Student: What chemical problem does this target's site pose?

Tutor: It is mixed. Greasy and aromatic side chains lie beside a polar stretch with a histidine and an acid, and exposed strand backbone offers hydrogen bonds. A binder has to fill the greasy part without leaving the polar part unsatisfied.

Student: The target is ADP-ribosylglycohydrolase, perhaps only one domain of it, and the binder is a nanobody. I number each chain sequentially from its first residue.

Target sequence: MKNKDCPICDKNMLYFERYPKMICHECVELATTKNGKSIKFYNIDHAGGFLSIVNDVKGKDHECFINNLKCYADEARFGGIVIQLSE
Starting nanobody: QVQLVESGGGVVQAGGSLRLSCAASGSILDTLSFAWYRQAPGNVRRLVAAINNILEKTNYEDSVRGRFTISRDNAENTVSLQMNSLKPEDTAIYYCNVRNLARYGFGEGQSWGQGTQVTVSS

Backbone model:
Amino acid sequence: MKNKDCPICDKNMLYFERYPKMICHECVELATTKNGKSIKFYNIDHAGGFLSIVNDVKGKDHECFINNLKCYADEARFGGIVIQLSE
Amino acid sequence: QVQLVESGGGVVQAGGSLRLSCAASGSILDTLSFAWYRQAPGNVRRLVAAINNILEKTNYEDSVRGRFTISRDNAENTVSLQMNSLKPEDTAIYYCNVRNLARYGFGEGQSWGQGTQVTVSS
């Protein structure tokens, strides 16, 4: 685990070397769909899994946008969520 | 961080009932999922029941389905396990567990209580 600058906001952050384009926790809160609606990501339950929620509608959308940059959200290897810059 | 304190364990005759309670404190988030696990002597800790606010859903181990009910009181920040029709094979240490389904990045994504002993005698 190392420090690097967030690829979105340049704030120094801890990151997993497994996820080299990981964004910081603060930028995660700004994630939207392509249409600008807020999107949140969750594990499904204690066993893991991946879930997106937009306006209380459950889905499996991995794509999101932060400051117009395309990102990809997914289940992290040891649980939780990780979002990486796609480009 | 979430701290968990279990209570309600004890010794009961087969066919009896017990209600376990888990008091949660600290950073209580809507994204938390709560569960009860149990560990019998010589065995691994196994999921008994879980309650998930995001999906509004409960899950049960097959051997307890219909006999145990997990419930959450959001106002009191407690999670309970009502255990009916108890059998000797339900004898175990029962642990409360919480997992943040929205956990991001590094750090602890779950917390455990200290455990409470349930002993079902025949």
């Amino acid at each position: 685990m190392k420090n690097k600058d967030c690829p979105i906001c340049d704030k120094n952050m801890l990151y997993f070397e497994r996820y080299p384009k990981m964004i910081c926790h603060e930028c995660v809160e700004l994630a939207t769909t392509k249409n600008g609606k807020s999107i949140k990501f969750y594990n499904i339950d204690h066993a893991g899994g991946f879930l997106s929620i937009v306006n209380d509608v459950k889905g499996k959308d991995h794509e999101c946008f932060i400051n117009n940059l395309k990102c990809y959200a997914d289940e992290a290897r040891f649980g939780g969520i990780v979002i990486q810059l796609s480009e | 961080q979430v701290q968990l304190v279990e209570s309600g364990g004890g010794v009961v005759q087969a066919g009896g009932s017990l209600r376990l309670s888990c008091a949660a404190s600290g950073s209580i988030l809507d994204t938390l999922s709560f569960a009860w696990y149990r560990q019998a002597p010589g065995n691994v800790r196994r999921l008994v029941a879980a309650i998930n606010n995001i999906l509004e859903k409960t899950n049960y181990e097959d051997s307890v389905r219909g006999r145990f009910t997990i419930s959450r009181d959001n106002a009191e920040n407690t999670v309970s396990l009502q255990m009916n029709s108890l059998k000797p094979e339900d004898t175990a240490i029962y642990y409360c567990n919480v997992r943040n389904l929205a956990r991001y990045g590094f750090g602890e994504g779950q917390s455990w209580g200290q455990g409470t002993q349930v002993t079902v005698s025949s």

Tutor: Keep in mind that the complexes are computer models and the verdicts on binding are forecasts made from them, not measurements.

Student: The first round makes two changes in the nanobody's second binding loop, CDR2: Asn52Ser and Leu55Ile. Asn52 hydrogen-bonds to the backbone of the target's Ile44, and Leu55 packs against the target's Ile44 and Lys58. What happens?

Tutor: Together they are predicted to strengthen binding, so both carry forward. Ser52 has no steady contact in this model, while Ile55 keeps Ile44 and Lys58 and adds the target's Asp45. The binder's Lys57 also forms a salt bridge with Asp45. That pairing of opposite charges may help, but the round can't divide the credit.

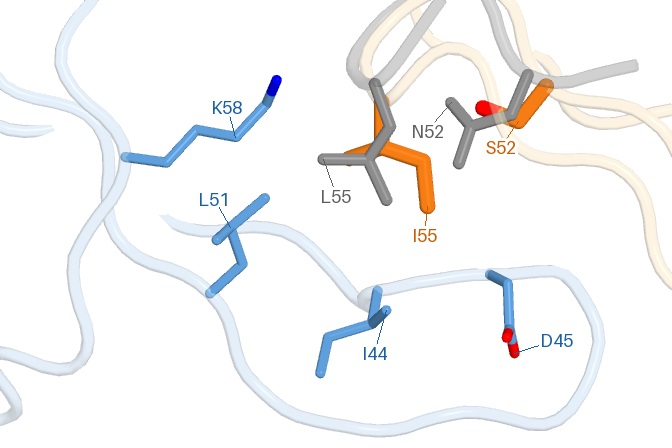
Asn52Ser and Leu55Ile near the target's Ile44, Asp45, Leu51 and Lys58; old side chains are gray, new ones orange and target residues blue. The close-ups each come from a single predicted structure, whose polar contacts are dashed; some don't hold up in repeat predictions, and the text doesn't count them.

Student: Next is Ala35Asn, in CDR1. Ala35 rests against the target's His46. Could a polar side chain do more there?

Tutor: This change is predicted to weaken binding severely, and the working design keeps Ala35. The model no longer settles on a reliable placement for the nanobody, so there are no new contacts to interpret. Asparagine is bulkier and more polar than alanine, and perhaps this spot has little room for it.

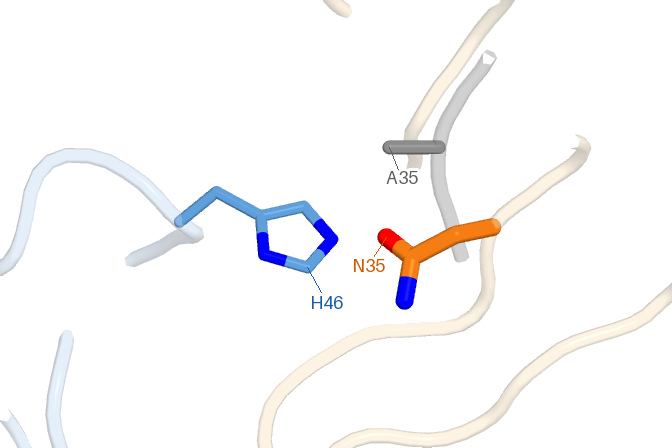
Ala35Asn beside the target's His46.

Student: Now to CDR3, the third loop, with Phe106Pro. Phe106 packs on the target's Phe16. Doesn't proline give up an aromatic ring?

Tutor: It does, yet binding is predicted to grow stronger, and Pro106 joins the working design. Proline touches the target's Phe16, Tyr19 and Met22, a wider greasy patch than phenylalanine reached. Elsewhere, the binder's Asn59 gains a hydrogen bond to Asp45. A compact, nonpolar side chain seems to suit this patch.

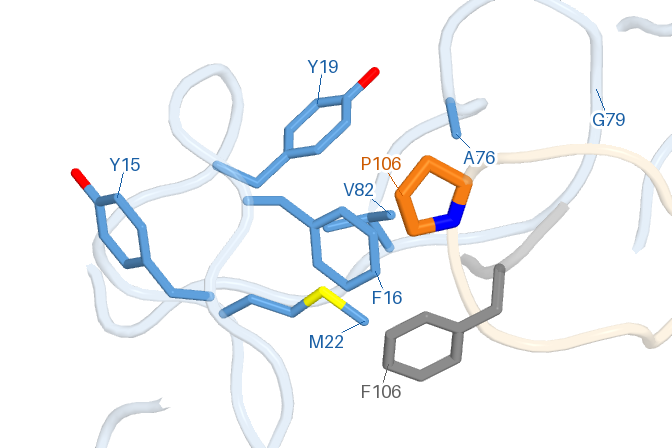
Phe106Pro among the target's Tyr15, Phe16, Tyr19, Met22, Ala76, Gly79 and Val82.

Student: The next round combines four changes: Ile55Leu, Asn97Ser, Arg99Val and Gly105Leu. Ile55 packs on the target's Ile44; Asn97 hydrogen-bonds to His46 and Arg99 packs on it. Gly105 pairs backbone to backbone with the target's Ile81.

Tutor: The set is predicted to weaken binding, and none of it is kept. Leu105 retains the backbone pairing and adds Phe16, Tyr19 and Val82, while Leu55 reaches Leu51. But Ser97 makes only glancing contact with His46, Ala50 leaves that histidine, and Asn59 loses its bond to Asp45. Extra greasy contact may not repay the lost polar contact, though the four can't be separated.

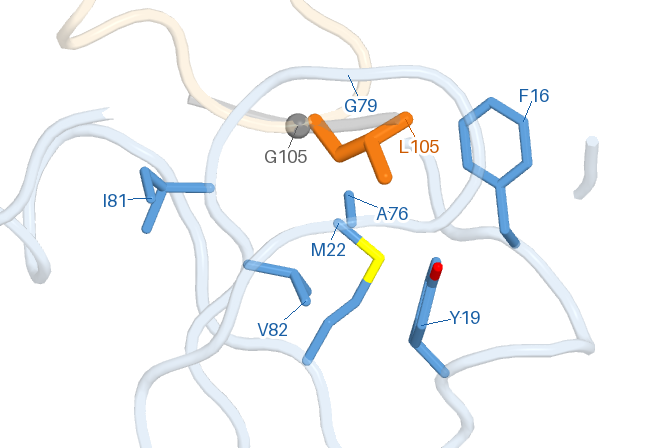
Gly105Leu near the target's Phe16, Tyr19, Met22, Ala76, Gly79, Ile81 and Val82.

Student: What about Lys57Phe with Tyr104Trp? Lys57 holds the salt bridge to Asp45. Tyr104, in CDR3, packs among the target's Met22, Ile23, His25, Val28, Ile81, Val82 and Ile83, and hydrogen-bonds to the backbone of Ile23 and Ile83.

Tutor: A large loss of binding is predicted, so Lys57 and Tyr104 stay. Trp104 still fills much of the pocket, but both of tyrosine's hydrogen bonds are gone. Phe57 lies against Asp45 without a charge to offer it. Either loss could matter, and the pair leaves the blame shared.

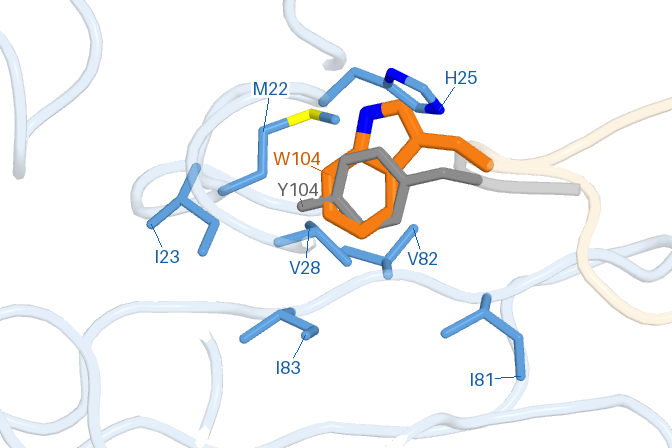
Tyr104Trp in the pocket formed by the target's Met22, Ile23, His25, Val28, Ile81, Val82 and Ile83.

Student: Then Arg99Gly, on its own. Arg99 packs on the target's His46 from CDR3.

Tutor: Here too the working design stands, because the change is predicted to weaken binding greatly. Gly99 has no side chain to lay against His46. Ser33 now packs there, but Thr31 loses Tyr42, Ile55 loses Ile44, and Asn59 loses Asp45. Arginine's long side chain probably helps hold this region together.

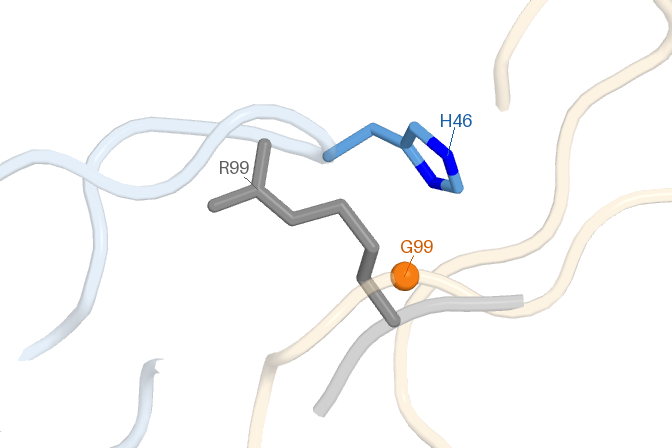
Arg99Gly near the target's His46, with the old binder laid onto the new pose.

Student: Another group of four: Ile55Leu, Arg103Ala, Pro106Gly and Gly109Pro. Ile55 sits on Ile44, and Arg103 pairs with Ile81 through its backbone. Pro106 covers Phe16, Tyr19 and Met22, while Gly109 has no steady contact.

Tutor: Binding is predicted to become much weaker, and the group is dropped. Leu55 packs on Ile44 and Leu51, and Ala103 keeps its backbone bond. Gly106 merely grazes Phe16, Ala76 and Gly79, and Pro109 grazes Phe78. Losing proline's greasy surface is a likely contributor, but not an isolated one.

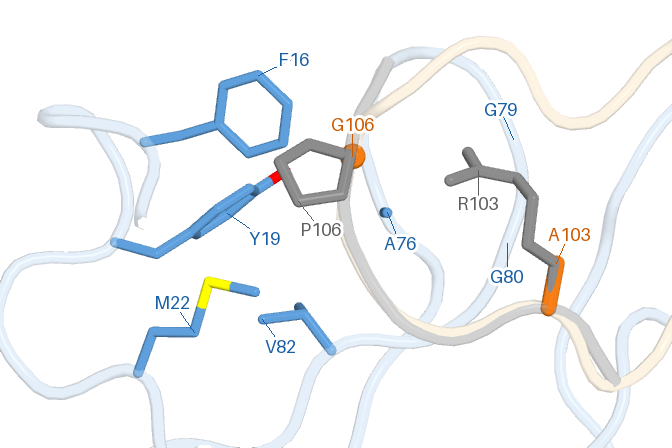
Pro106Gly and Arg103Ala near the target's Phe16, Tyr19, Met22, Ala76, Gly79, Gly80 and Val82.

Student: Thr58Ile is a single change in CDR2, where Thr58 has no steady contact with the target. Does a greasier residue matter?

Tutor: Predicted binding is essentially unchanged, and Thr58 remains. Ile58 finds no steady contact either, so it probably sits too far from the target to have much say.

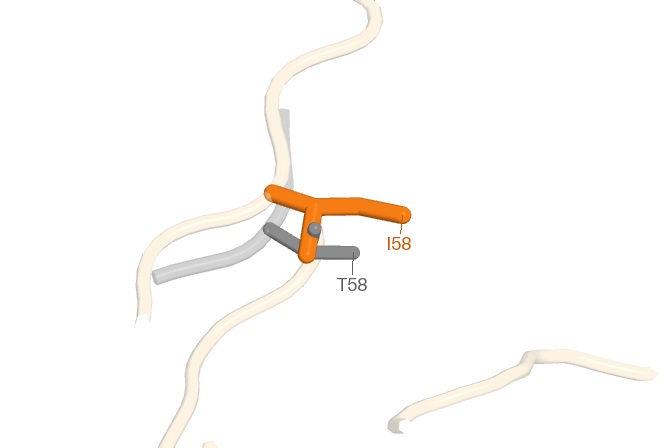
Thr58Ile, with no target residue close enough to be drawn.

Student: Ala102Val adds a little bulk in CDR3. Ala102 packs on the target's Tyr42.

Tutor: That small addition is predicted to weaken binding by a large margin, so Ala102 stays. Val102 still packs on Tyr42, and Pro106 even picks up Val82. However, Thr31 loses Tyr42 and Asn59 loses Asp45. The larger side chain may crowd its neighbors.

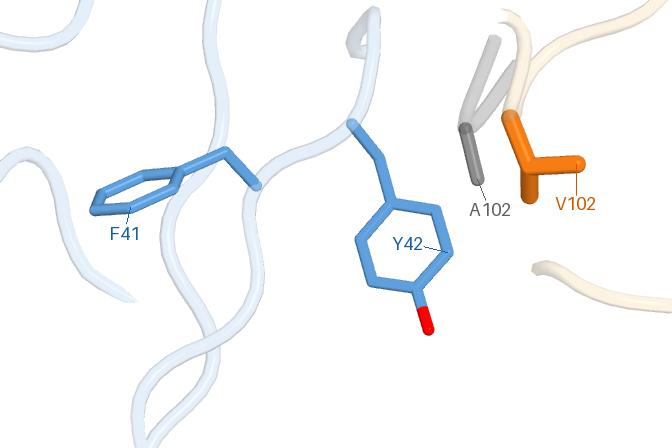
Ala102Val beside the target's Phe41 and Tyr42.

Student: Back to CDR2 with Ile55Val, which trims the side chain resting on Ile44.

Tutor: No real difference is predicted, and the working design keeps Ile55. Val55 touches Ile44, Leu51 and Lys58 only lightly. Valine is slightly smaller but just as greasy, which may be why so little changes.

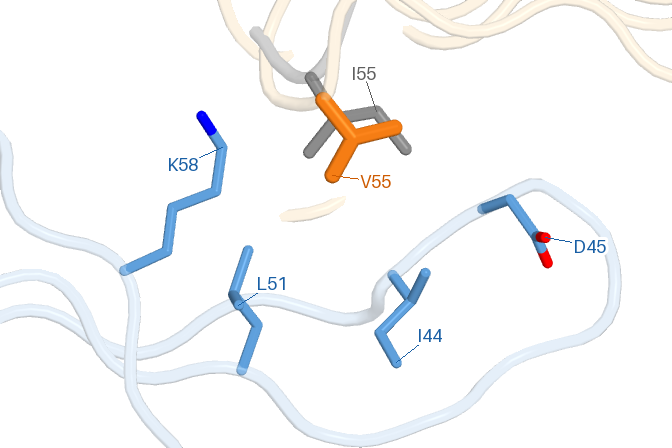
Ile55Val near the target's Ile44, Asp45, Leu51 and Lys58.

Student: Next come Ser33Asp in CDR1 and Ile54Thr in CDR2. Ser33 hydrogen-bonds to His46, and Ile54 packs on Tyr42.

Tutor: The pair is predicted to weaken binding strongly, and neither is carried forward. Asp33 hydrogen-bonds to the backbone of His46, but Thr54 has no steady contact, and Ala50 and Asn59 lose theirs with His46 and Asp45. A negative charge near the target's own Asp45 may also be unwelcome. The two effects remain tangled.

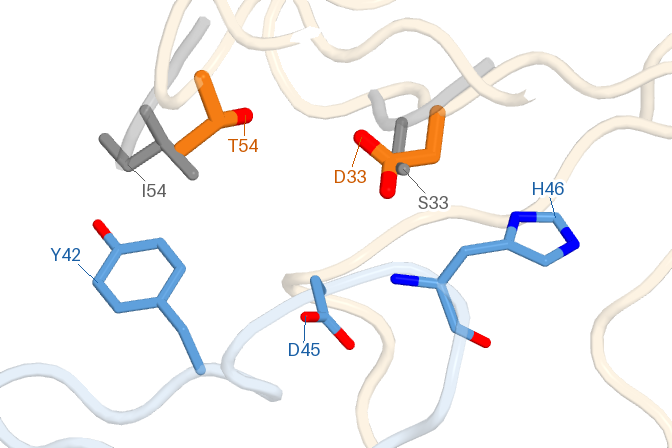
Ser33Asp and Ile54Thr near the target's Tyr42, Asp45 and His46.

Student: This round changes Thr31Val, Arg99Leu, Leu101Ser and Gly105Met. Thr31 packs on Tyr42, and Arg99 on His46. Leu101 packs on Asn43 and Asp45 and pairs with Asn43 through its backbone, as Gly105 does with Ile81.

Tutor: Much weaker binding is predicted, and the working design is untouched. The model has no dependable placement for this version, so its contacts can't be read. Replacing Arg99 and Leu101 removes a charge and a greasy side chain, either of which might contribute.

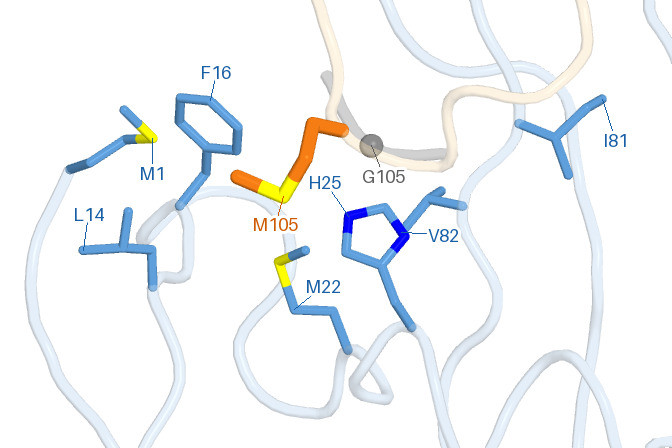
Gly105Met near the target's Met1, Leu14, Phe16, Met22, His25, Ile81 and Val82.

Student: Now Ile28Asn and Phe34Trp in CDR1, with Asn100Asp and Glu108Leu in CDR3. Phe34 only brushes His46, and the other three have no steady contact.

Tutor: The four together are predicted to strengthen binding, and all enter the working design. Leu108 lightly touches the target's Phe78 and Gly79, and Trp34 still just brushes His46. Ser33 gains packing on Asp45 and His46, although Asn59 loses its bond to Asp45. Swapping a charge for a greasy side chain near Phe78 may help, but nothing isolates it.

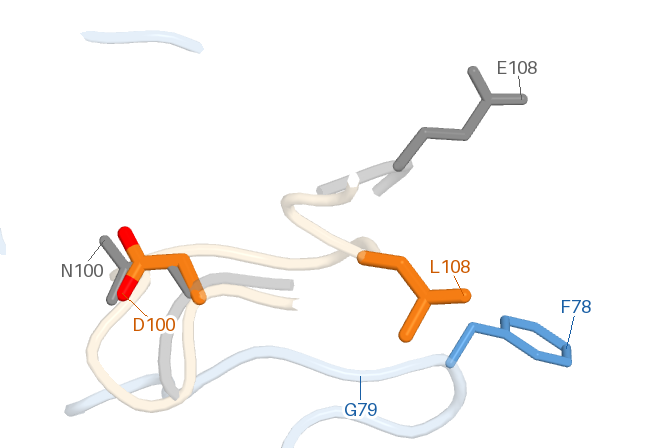
Glu108Leu and Asn100Asp near the target's Phe78 and Gly79.

Student: Arg103Ala now appears alone. Arg103 bonds to Ile81 through its backbone, so is its side chain idle?

Tutor: Apparently not: the change is predicted to weaken binding, and Arg103 stays. Ala103 keeps the backbone bond, while neighboring Pro106 loses contact with Met22 and Val82. The contacts don't show what the arginine side chain itself contributes.

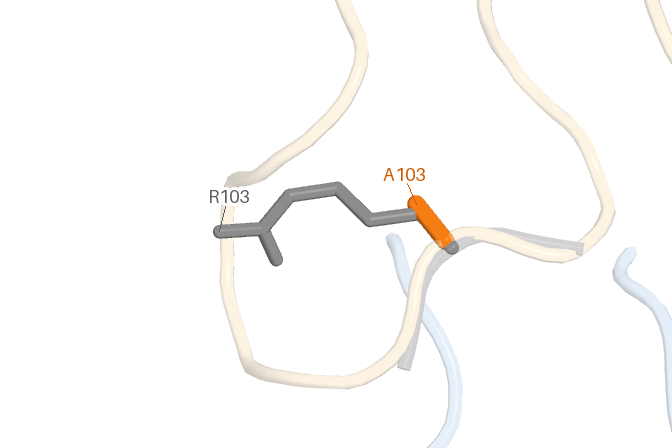
Arg103Ala, with no target residue close enough to be drawn.

Student: Consider Thr31Gly, Ser52Gly, Tyr104Arg and Leu108Trp. Thr31 packs on Tyr42. In the current model Ser52 hydrogen-bonds to Ile44's backbone and packs on Asp45. Tyr104 fills its greasy pocket, and Leu108 lightly touches Phe78 and Gly79.

Tutor: Binding is predicted to weaken drastically, so all four are rejected. Arg104 forms a salt bridge with the target's Glu29 but keeps only His25 and Val28 from the pocket. Trp108 packs on Asn43, His46, Ala47, Gly48 and Gly79, while Gly31 and Gly52 make no steady contact. A charged side chain is probably a poor substitute for tyrosine in greasy surroundings, though it isn't tested alone.

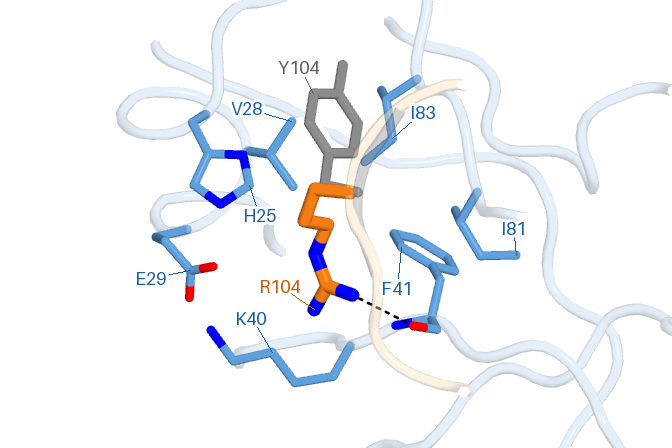
Tyr104Arg near the target's His25, Val28, Glu29, Lys40, Phe41, Ile81 and Ile83.

Student: And Gly107Ala, in CDR3? Gly107 pairs backbone to backbone with the target's Gly79.

Tutor: Predicted binding stays about level, and Gly107 is retained. Ala107 makes the same backbone bond, so one small methyl group seems to be tolerated.

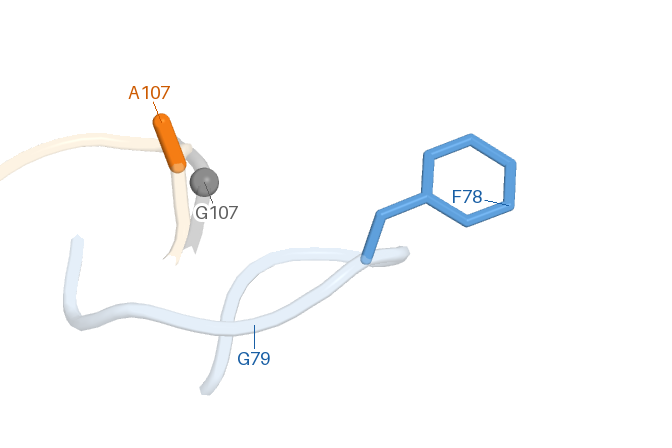
Gly107Ala near the target's Phe78 and Gly79.

Student: Which design is the overall best?

Tutor: It is the working design with Ile28Asn, Phe34Trp, Asn52Ser, Leu55Ile, Asn100Asp, Phe106Pro and Glu108Leu. Its binding is predicted to be far stronger than the starting nanobody's.

Best design: QVQLVESGGGVVQAGGSLRLSCAASGSNLDTLSWAWYRQAPGNVRRLVAAISNIIEKTNYEDSVRGRFTISRDNAENTVSLQMNSLKPEDTAIYYCNVRDLARYGPGLGQSWGQGTQVTVSS

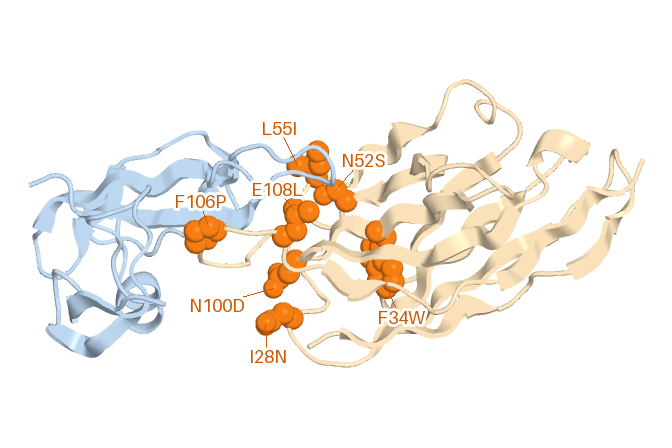
The whole complex, with the target pale blue, the binder pale orange and the side chains that differ from the start as orange spheres.

Student: So what does this target want from a binder?

Tutor: The predictions favor an aromatic residue that can also hydrogen-bond, Tyr104, in the pocket around Ile23, Val28 and Ile83; both replacements do badly, though each has company. Beside it, compact, greasy Pro106 is favored over phenylalanine against Phe16, Tyr19 and Met22.

Around His46, they favor keeping Arg99 and a small residue at 35. Position 102, against Tyr42, also prefers alanine to valine. Near Asp45, a positive Lys57 makes chemical sense, while an acid at 33 looks risky; neither point is tested alone. At 55, isoleucine and valine are about equal, so a medium greasy side chain is enough.

Keep Arg103 too, even though its contacts don't explain its value. Leave Gly105 alone for now, since larger residues there appear only in weaker combinations. Positions 58 and 107 tolerate the single changes tried. Above all, avoid trading contacts with His46 and Asp45 for extra greasy bulk: the models suggest that this binder needs both halves of the site.